Client: The target is a Roadblock/LAMTOR2 domain-containing protein from Thermoplasmata.

Target sequence: MGLCSFFNLEKFIIAFYDIKIPIGEKMQEKHYKRILSDLESSADVENSFIVSRDGLLIYPEKSGDFNAEAFAAMGATLLGAAEAAVDEMSGGLPTMVVVRTRKFNIIATGAGPKAMLAVVTSSHDIDAVYRAMEKAAKEIDSII

Starting minibinder: NEEEKKIIKEIIKLIILIITTKEIMAEVKKNSPPGDRKAKKIVTSLRLEIQILQYKLFKAKALL

Predicted complex (target, then binder):
């Protein structure tokens, strides 16, 4: 056998890639859980997510009834595009990106150079939710 | 089965593209002076491409 079979190579590539996707270790997972639990207790937040700048979901591993990984990838794109747009105009960072729908709002903000924080909320008080997110984002930045 | 094999091949293709794009991004960062605005724009574009590929990857994985 001079070559790895195509099927075996595919399984290895997928497994190897999955190992490299998670940024957090088990010890970091406890810290992320506490940070998001505190955020969800202190503000009217339905879901919260820690996402790498490359669009990988850092925490939580699963989230309810939708594909959190796909959401994380597009959440990172929303914030990255906003950052690029703001940079073209004045060279700063946006405080937040808000997507309003009839059912809920999505708020995304940076959490340092490596991560971002996104929430889903039905709250009309976007600024109150953002203030809680800003605190959580600083904590995430300090441990990532 | 044949549908699963097609999806697995698409996943592998996406993984390879993500890895390759990340390597290109790292090379741009390595070969650029700190604060170079042209390099920053290239990195931003590559990062957006990676994020879109990640989205496609996770949508494809959901079909398995």
């Amino acid at each position: 056998m001079g070559l790895c079979s195509f099927f075996n190579l595919e399984k290895f590539i997928i497994a190897f890639y999955d190992i490299k996707i998670p940024i957090g270790e088990k010890m970091q997972e406890k810290h992320y859980k506490r940070i998001l639990s505190d955020l969800e207790s202190s503000a009217d937040v339905e879901n919260s997510f820690i996402v790498s700048r490359d669009g990988l979901l850092i925490y939580p591993e699963k989230s309810g009834d939708f594909n959190a990984e796909a959401f994380a990838a597009m959440g990172a794109t929303l914030l990255g595009a906003a950052e690029a747009a703001v940079d073209e105009m004045s060279g700063g960072l946006p405080t937040m990106v808000v997507v309003r729908t009839r059912k809920f709002n999505i708020i995304a903000t940076g959490a340092g150079p490596k991560a971002m924080l996104a929430v889903v909320t039905s709250s009309h008080d976007i600024d109150a939710v953002y203030r809680a997110m800003e605190k959580a984002a600083k904590e995430i930045d300090s441990i990532i | 089965n044949e549908e699963e094999k097609k999806i697995i091949k698409e996943i592998i293709k996406l993984i390879i593209l993500i890895i390759t794009t990340k390597e290109i991004m790292a090379e741009v960062k390595k070969n650029s002076p700190p604060g170079d605005r042209k390099a920053k724009k290239i990195v931003t574009s590559l990062r957006l491409e990676i994020q879109i590929l990640q989205y496609k990857l996770f949508k494809a994985k959901a079909l398995l």

Consultant: The structures, and every verdict on whether a mutation helps binding, are computed rather than measured.

Client: Would the binder mutation F58K hurt its grip on the target?

Consultant: Yes, it is predicted to weaken binding. An aromatic ring on the binder's second helix becomes a long, charged side chain. Neither version settles into a reliable position on the target, so contacts cannot explain the drop. The starting design remains the parent, the best so far.

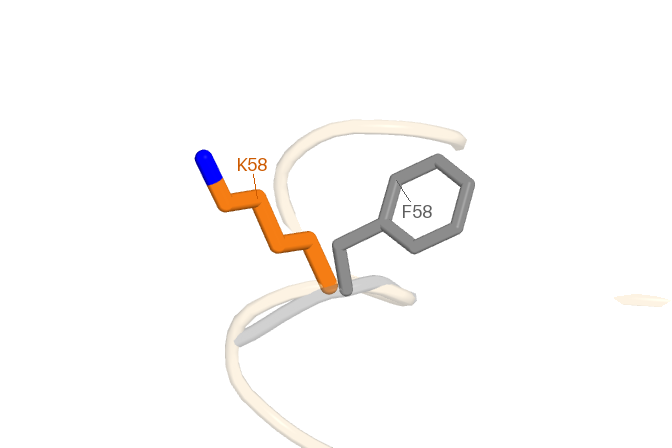
F58K, with the old binder overlaid on the new pose: old side chains are gray, new ones orange and target residues blue, though none is near enough to draw here. Here and below, any dashes link polar atoms that lie close in one sampled model; the text counts only contacts that most of the models share.

Client: Tell me whether Y55R affects binding.

Consultant: It seems to: predicted binding weakens. This step trades another aromatic residue on the second helix for a positive charge. The binder's placement is uncertain before and after, so the cause stays open.

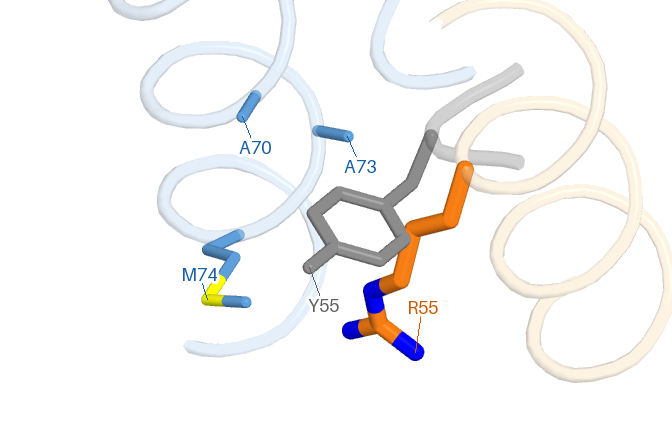
Y55R with target residues A70, A73 and M74.

Client: Does L48Q make it bind better?

Consultant: No, it is expected to bind worse. Glutamine puts a polar amide where the second helix had a hydrophobic leucine. Losing that character may matter, but there is no dependable pose to check the idea against.

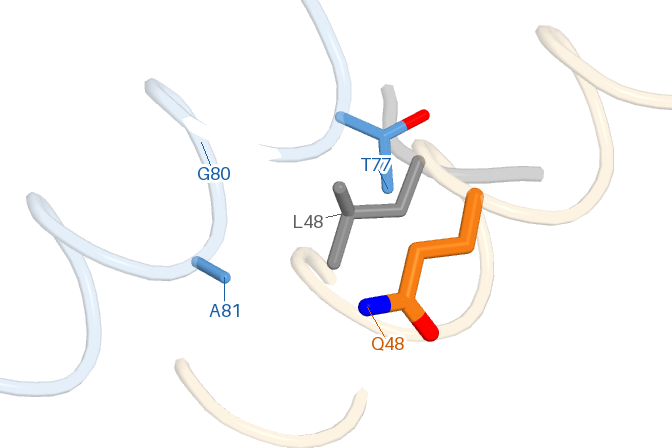
L48Q with target residues T77, G80 and A81.

Client: Could you check whether L17K gives the target a stronger partner than the parent?

Consultant: No, an equivalent one in the predictions. The new lysine, on the first helix, finds no lasting contact with the target, so its charge has no evident use. The parent stays.

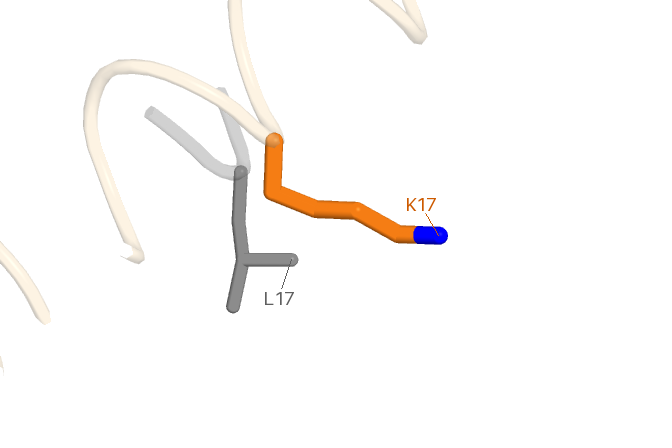
L17K, with no target residue near enough to draw.

Client: Does the binder do better with F58A?

Consultant: Yes, predicted binding is far better, and this becomes the parent. The binder now has a defined pose, with its A58 resting against target E69 and A70 and making a backbone hydrogen bond to target N67. A methyl group probably lets the helix approach closely where phenylalanine and lysine are too bulky.

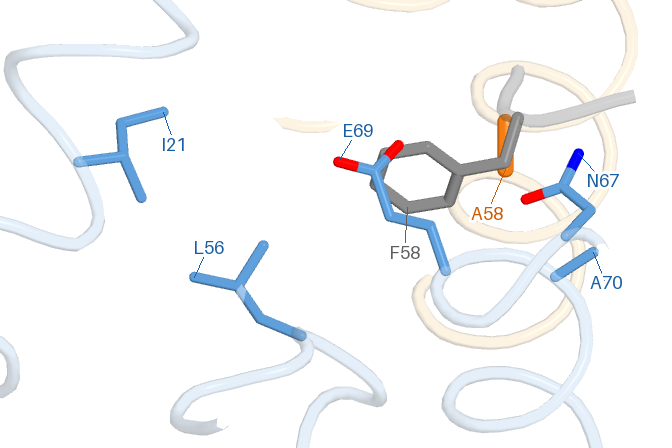
F58A with target residues I21, L56, N67, E69 and A70.

Client: Would Q54N hurt the grip?

Consultant: No, it should improve it, according to the model. On the second helix, glutamine only grazes target Y17, D54, G55, L56 and A73. Asparagine hydrogen-bonds to the backbone of target D54 and sits against target L56. Being one carbon shorter seems to place the amide better. Q54N joins the parent.

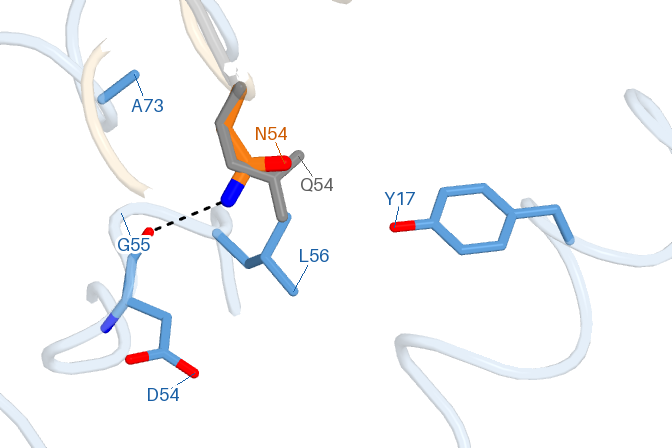
Q54N with target residues Y17, D54, G55, L56 and A73.

Client: Tell me whether K41Q affects binding.

Consultant: It doesn't appear to in the predictions. The second helix gives up a salt bridge to target E88, and binder Q51 loses its packing against target T77. Exposed charge pairs often contribute little because water competes for them, which may apply here. The parent keeps lysine.

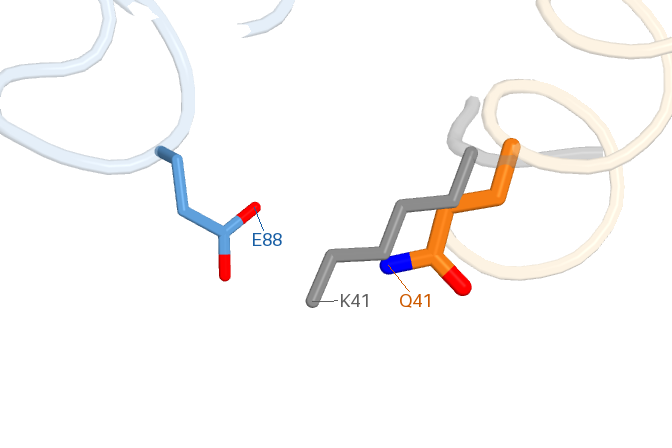
K41Q with target residue E88.

Client: Quick question: does R47K improve binding?

Consultant: No, computed binding is far worse. This second-helix arginine lies against target R53 and forms a salt bridge with target D54, while lysine holds neither contact. Positive charge alone seems insufficient: arginine's reach and flat, hydrogen-bonding tip probably matter too.

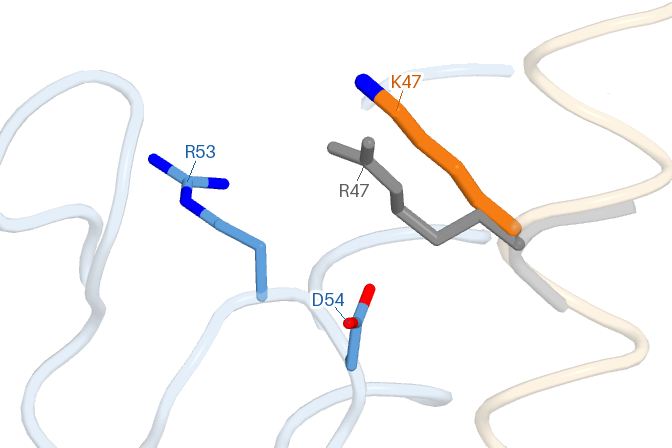
R47K with target residues R53 and D54.

Client: Could you check whether A62T makes a stronger partner?

Consultant: No, a weaker one is predicted. Near the end of the second helix, both alanine and threonine just brush target N67, so the contacts don't explain it. Threonine branches close to the backbone and generally suits helices less well, which is one possible cause.

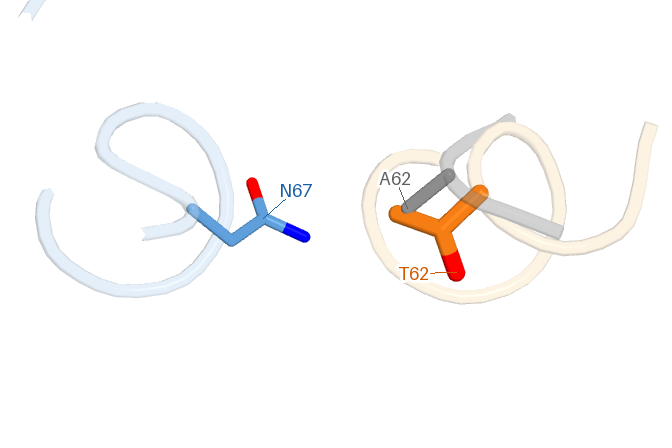
A62T with target residue N67.

Client: Does it bind better with M25R?

Consultant: Yes, modelled binding is better. Methionine on the first helix hardly reaches target D54, whereas arginine forms a salt bridge with it. Binder K22 loses its own bridge to that aspartate, and binder Q51 stops packing against target T77, but the new pairing apparently outweighs both. M25R is carried forward.

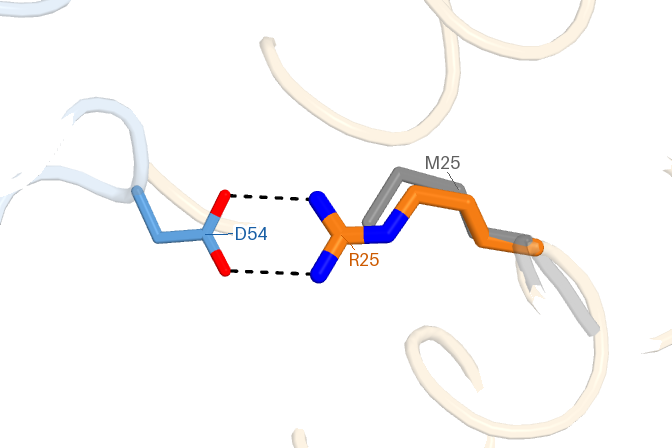
M25R with target residue D54.

Client: Would A58K hurt the grip?

Consultant: Yes, predicted binding falls sharply. Alanine's close fit against target N67, E69 and A70 gives way to a binder with no reliable placement. Together with the earlier steps at this position, that suggests there is room only for something small, even with a glutamate nearby to attract lysine.

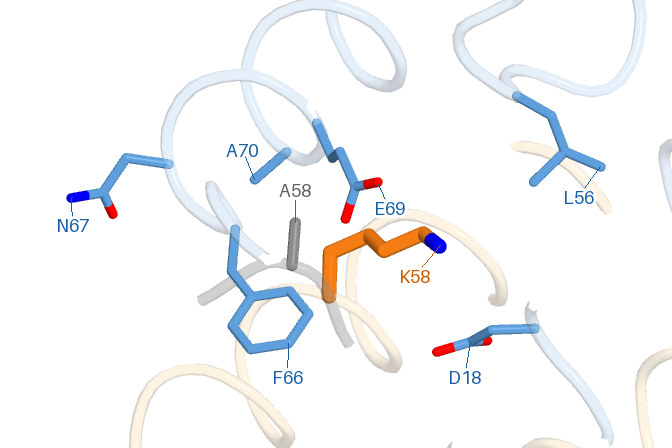
A58K with target residues D18, L56, F66, N67, E69 and A70.

Client: Tell me whether K38E affects binding.

Consultant: It isn't predicted to. Neither side chain at this second-helix position steadily engages the target, which may be why reversing the charge is tolerated. Binder E4, K41 and L48 lose contacts with target F7, E88 and T77, respectively, at no evident cost. The parent is unchanged.

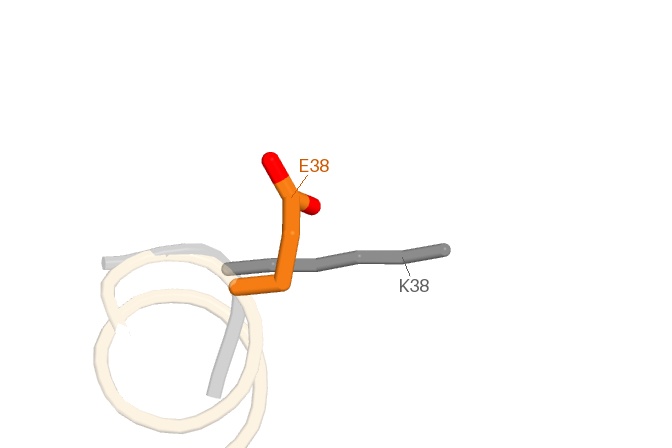
K38E, with no target residue near enough to draw.

Client: Does I11L make it bind better?

Consultant: No, computed binding stays about the same. Both isomers pack from the first helix against target I14, so either hydrophobic shape seems to serve. Packing of binder E4 on target F7 and binder I19 on target Y17 drops out. The mutation is not kept.

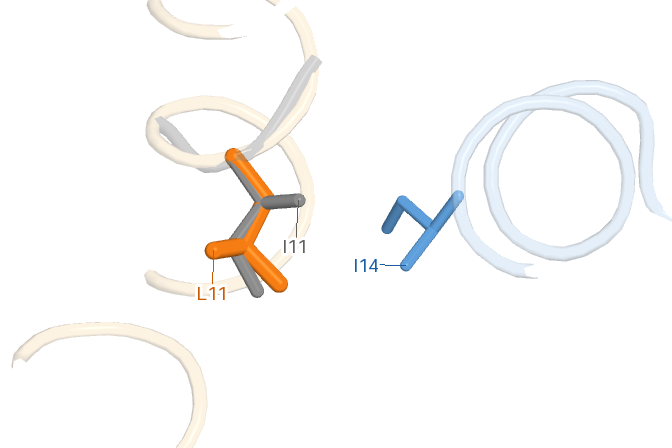
I11L with target residue I14.

Client: Could you check whether K5E gives a stronger partner?

Consultant: No, an equivalent one is expected. Lysine, early in the first helix, leans on target F7, while glutamate only skims it. The binder's E4 and I19 lose the same packing as in the previous step. This lysine's contact looks dispensable, though the parent retains it.

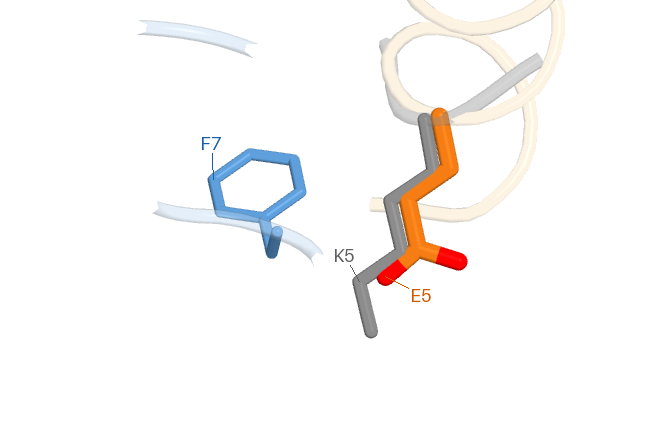
K5E with target residue F7.

Client: Does it bind better with L57Y?

Consultant: No, about the same by prediction. Tyrosine on the second helix preserves leucine's packing with target Y17 and adds a hydrogen bond to target D18. Binder Q51 and K61 gain packing with target T77 and D18, while binder I19 loses target Y17. The new bond may only repay the cost of displacing water. Leucine stays.

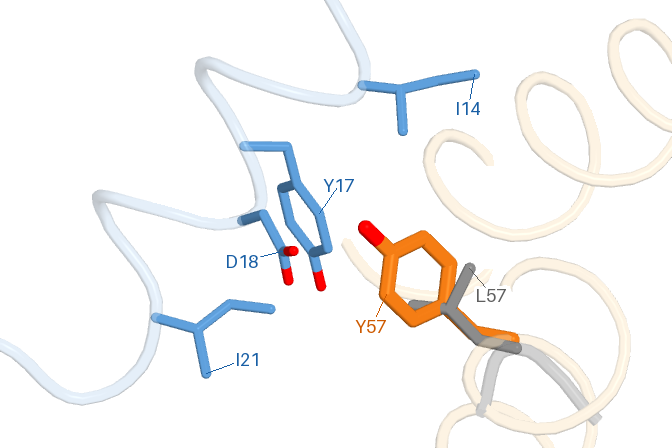
L57Y with target residues I14, Y17, D18 and I21.

Client: Would Y55L hurt the grip?

Consultant: Yes, modelled binding weakens. Tyrosine covers target A70 and M74, and leucine touches both plus A73. Elsewhere, binder Q51 gains packing with target T77, but binder L48 loses it, and binder E4 and I8 come away from target F7. The ring may seat the whole binder better, even though leucine has more neighbors locally.

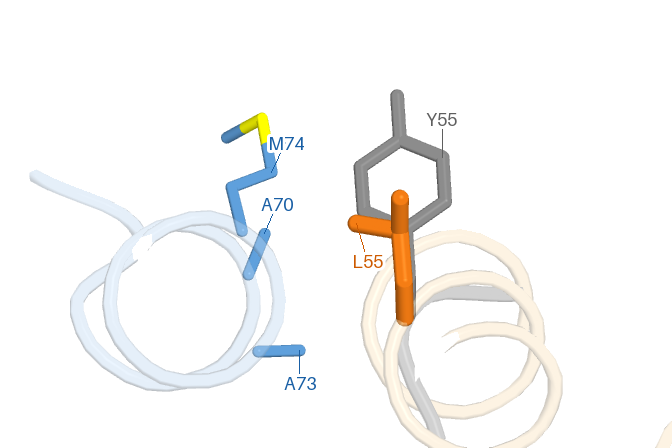
Y55L with target residues A70, A73 and M74.

Client: Tell me whether L48D affects binding.

Consultant: It seems to: predicted binding weakens greatly. Leucine rests on target T77, and with aspartate the binder no longer has a trustworthy pose. Burying a charge there would probably be costly. Since glutamine also fares worse, the position appears to favor a hydrophobic side chain.

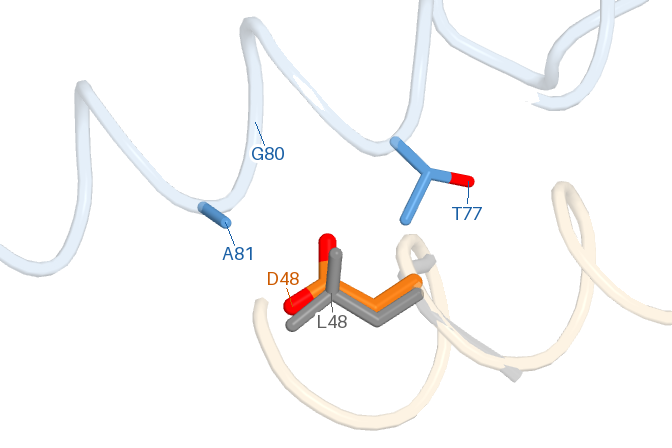
L48D, overlaid on the parent's pose, with target residues T77, G80 and A81.

Client: Quick question: does A62Q improve binding?

Consultant: No, it is expected to stay about level. Glutamine packs against and hydrogen-bonds to target N67, which alanine scarcely reaches. Binder I19 and L48 lose their packing with target Y17 and T77, perhaps cancelling that gain. The parent keeps alanine.

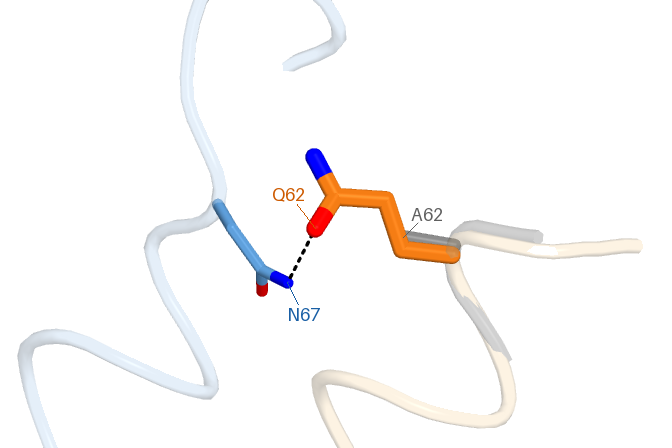
A62Q with target residue N67.

Client: Could you check whether K40R gives a stronger partner than the parent?

Consultant: No, a computationally equivalent one. Either residue forms a salt bridge from the second helix to target D87, so positive charge seems sufficient here. Binder E4 and I19 lose packing with target F7 and Y17 without a clear penalty. The mutation is not adopted.

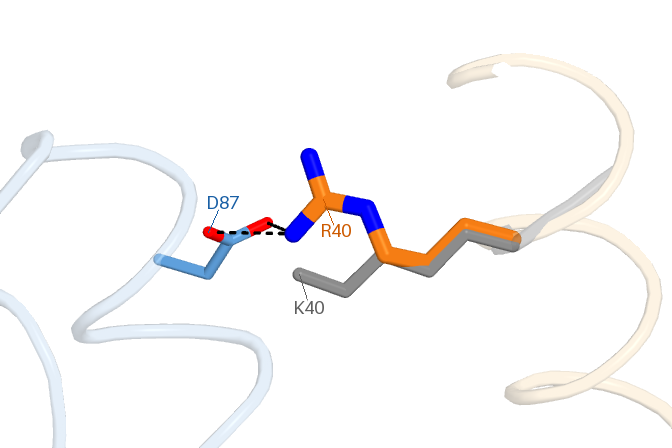
K40R with target residue D87.

Client: Which design comes out best overall?

Consultant: The one carrying M25R+Q54N+F58A. It is predicted to bind far better than the start, with a confidently modelled interface.

Final sequence: NEEEKKIIKEIIKLIILIITTKEIRAEVKKNSPPGDRKAKKIVTSLRLEIQILNYKLAKAKALL

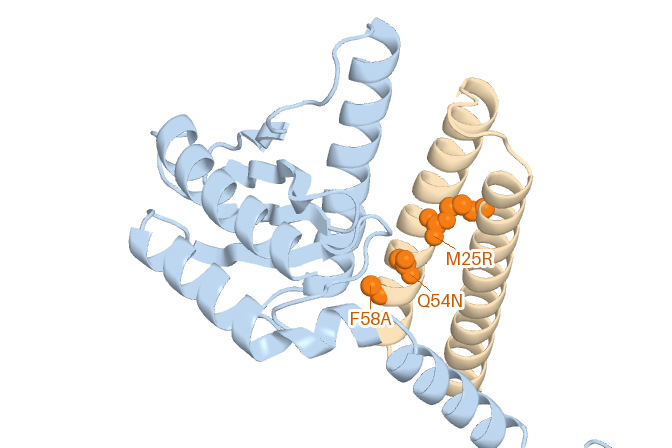
The final complex, with the target pale blue, the binder pale orange and the side chains of M25R+Q54N+F58A as orange spheres.

Client: What does this target want from a binder?

Consultant: The predictions favor a closely seated second helix. That means a small alanine at binder position 58, asparagine at 54 to reach the target's backbone, tyrosine at 55 over target A70 and M74, and leucine at 48 against target T77. Arginines at binder positions 25 and 47 pair with target D54. Binder Q51 adds hydrogen bonds, and first-helix isoleucines 8, 12, 15 and 19 cover the patch around target F7, I14 and Y17, though no step tests those positions directly.

The predictions disfavor bulk at binder position 58, polar or charged residues at 48, lysine at 47, leucine or arginine at 55, and threonine at 62. The mutations at 5, 11, 17, 38, 40, 41 and 57 change little, and an extra hydrogen bond does not by itself raise predicted affinity.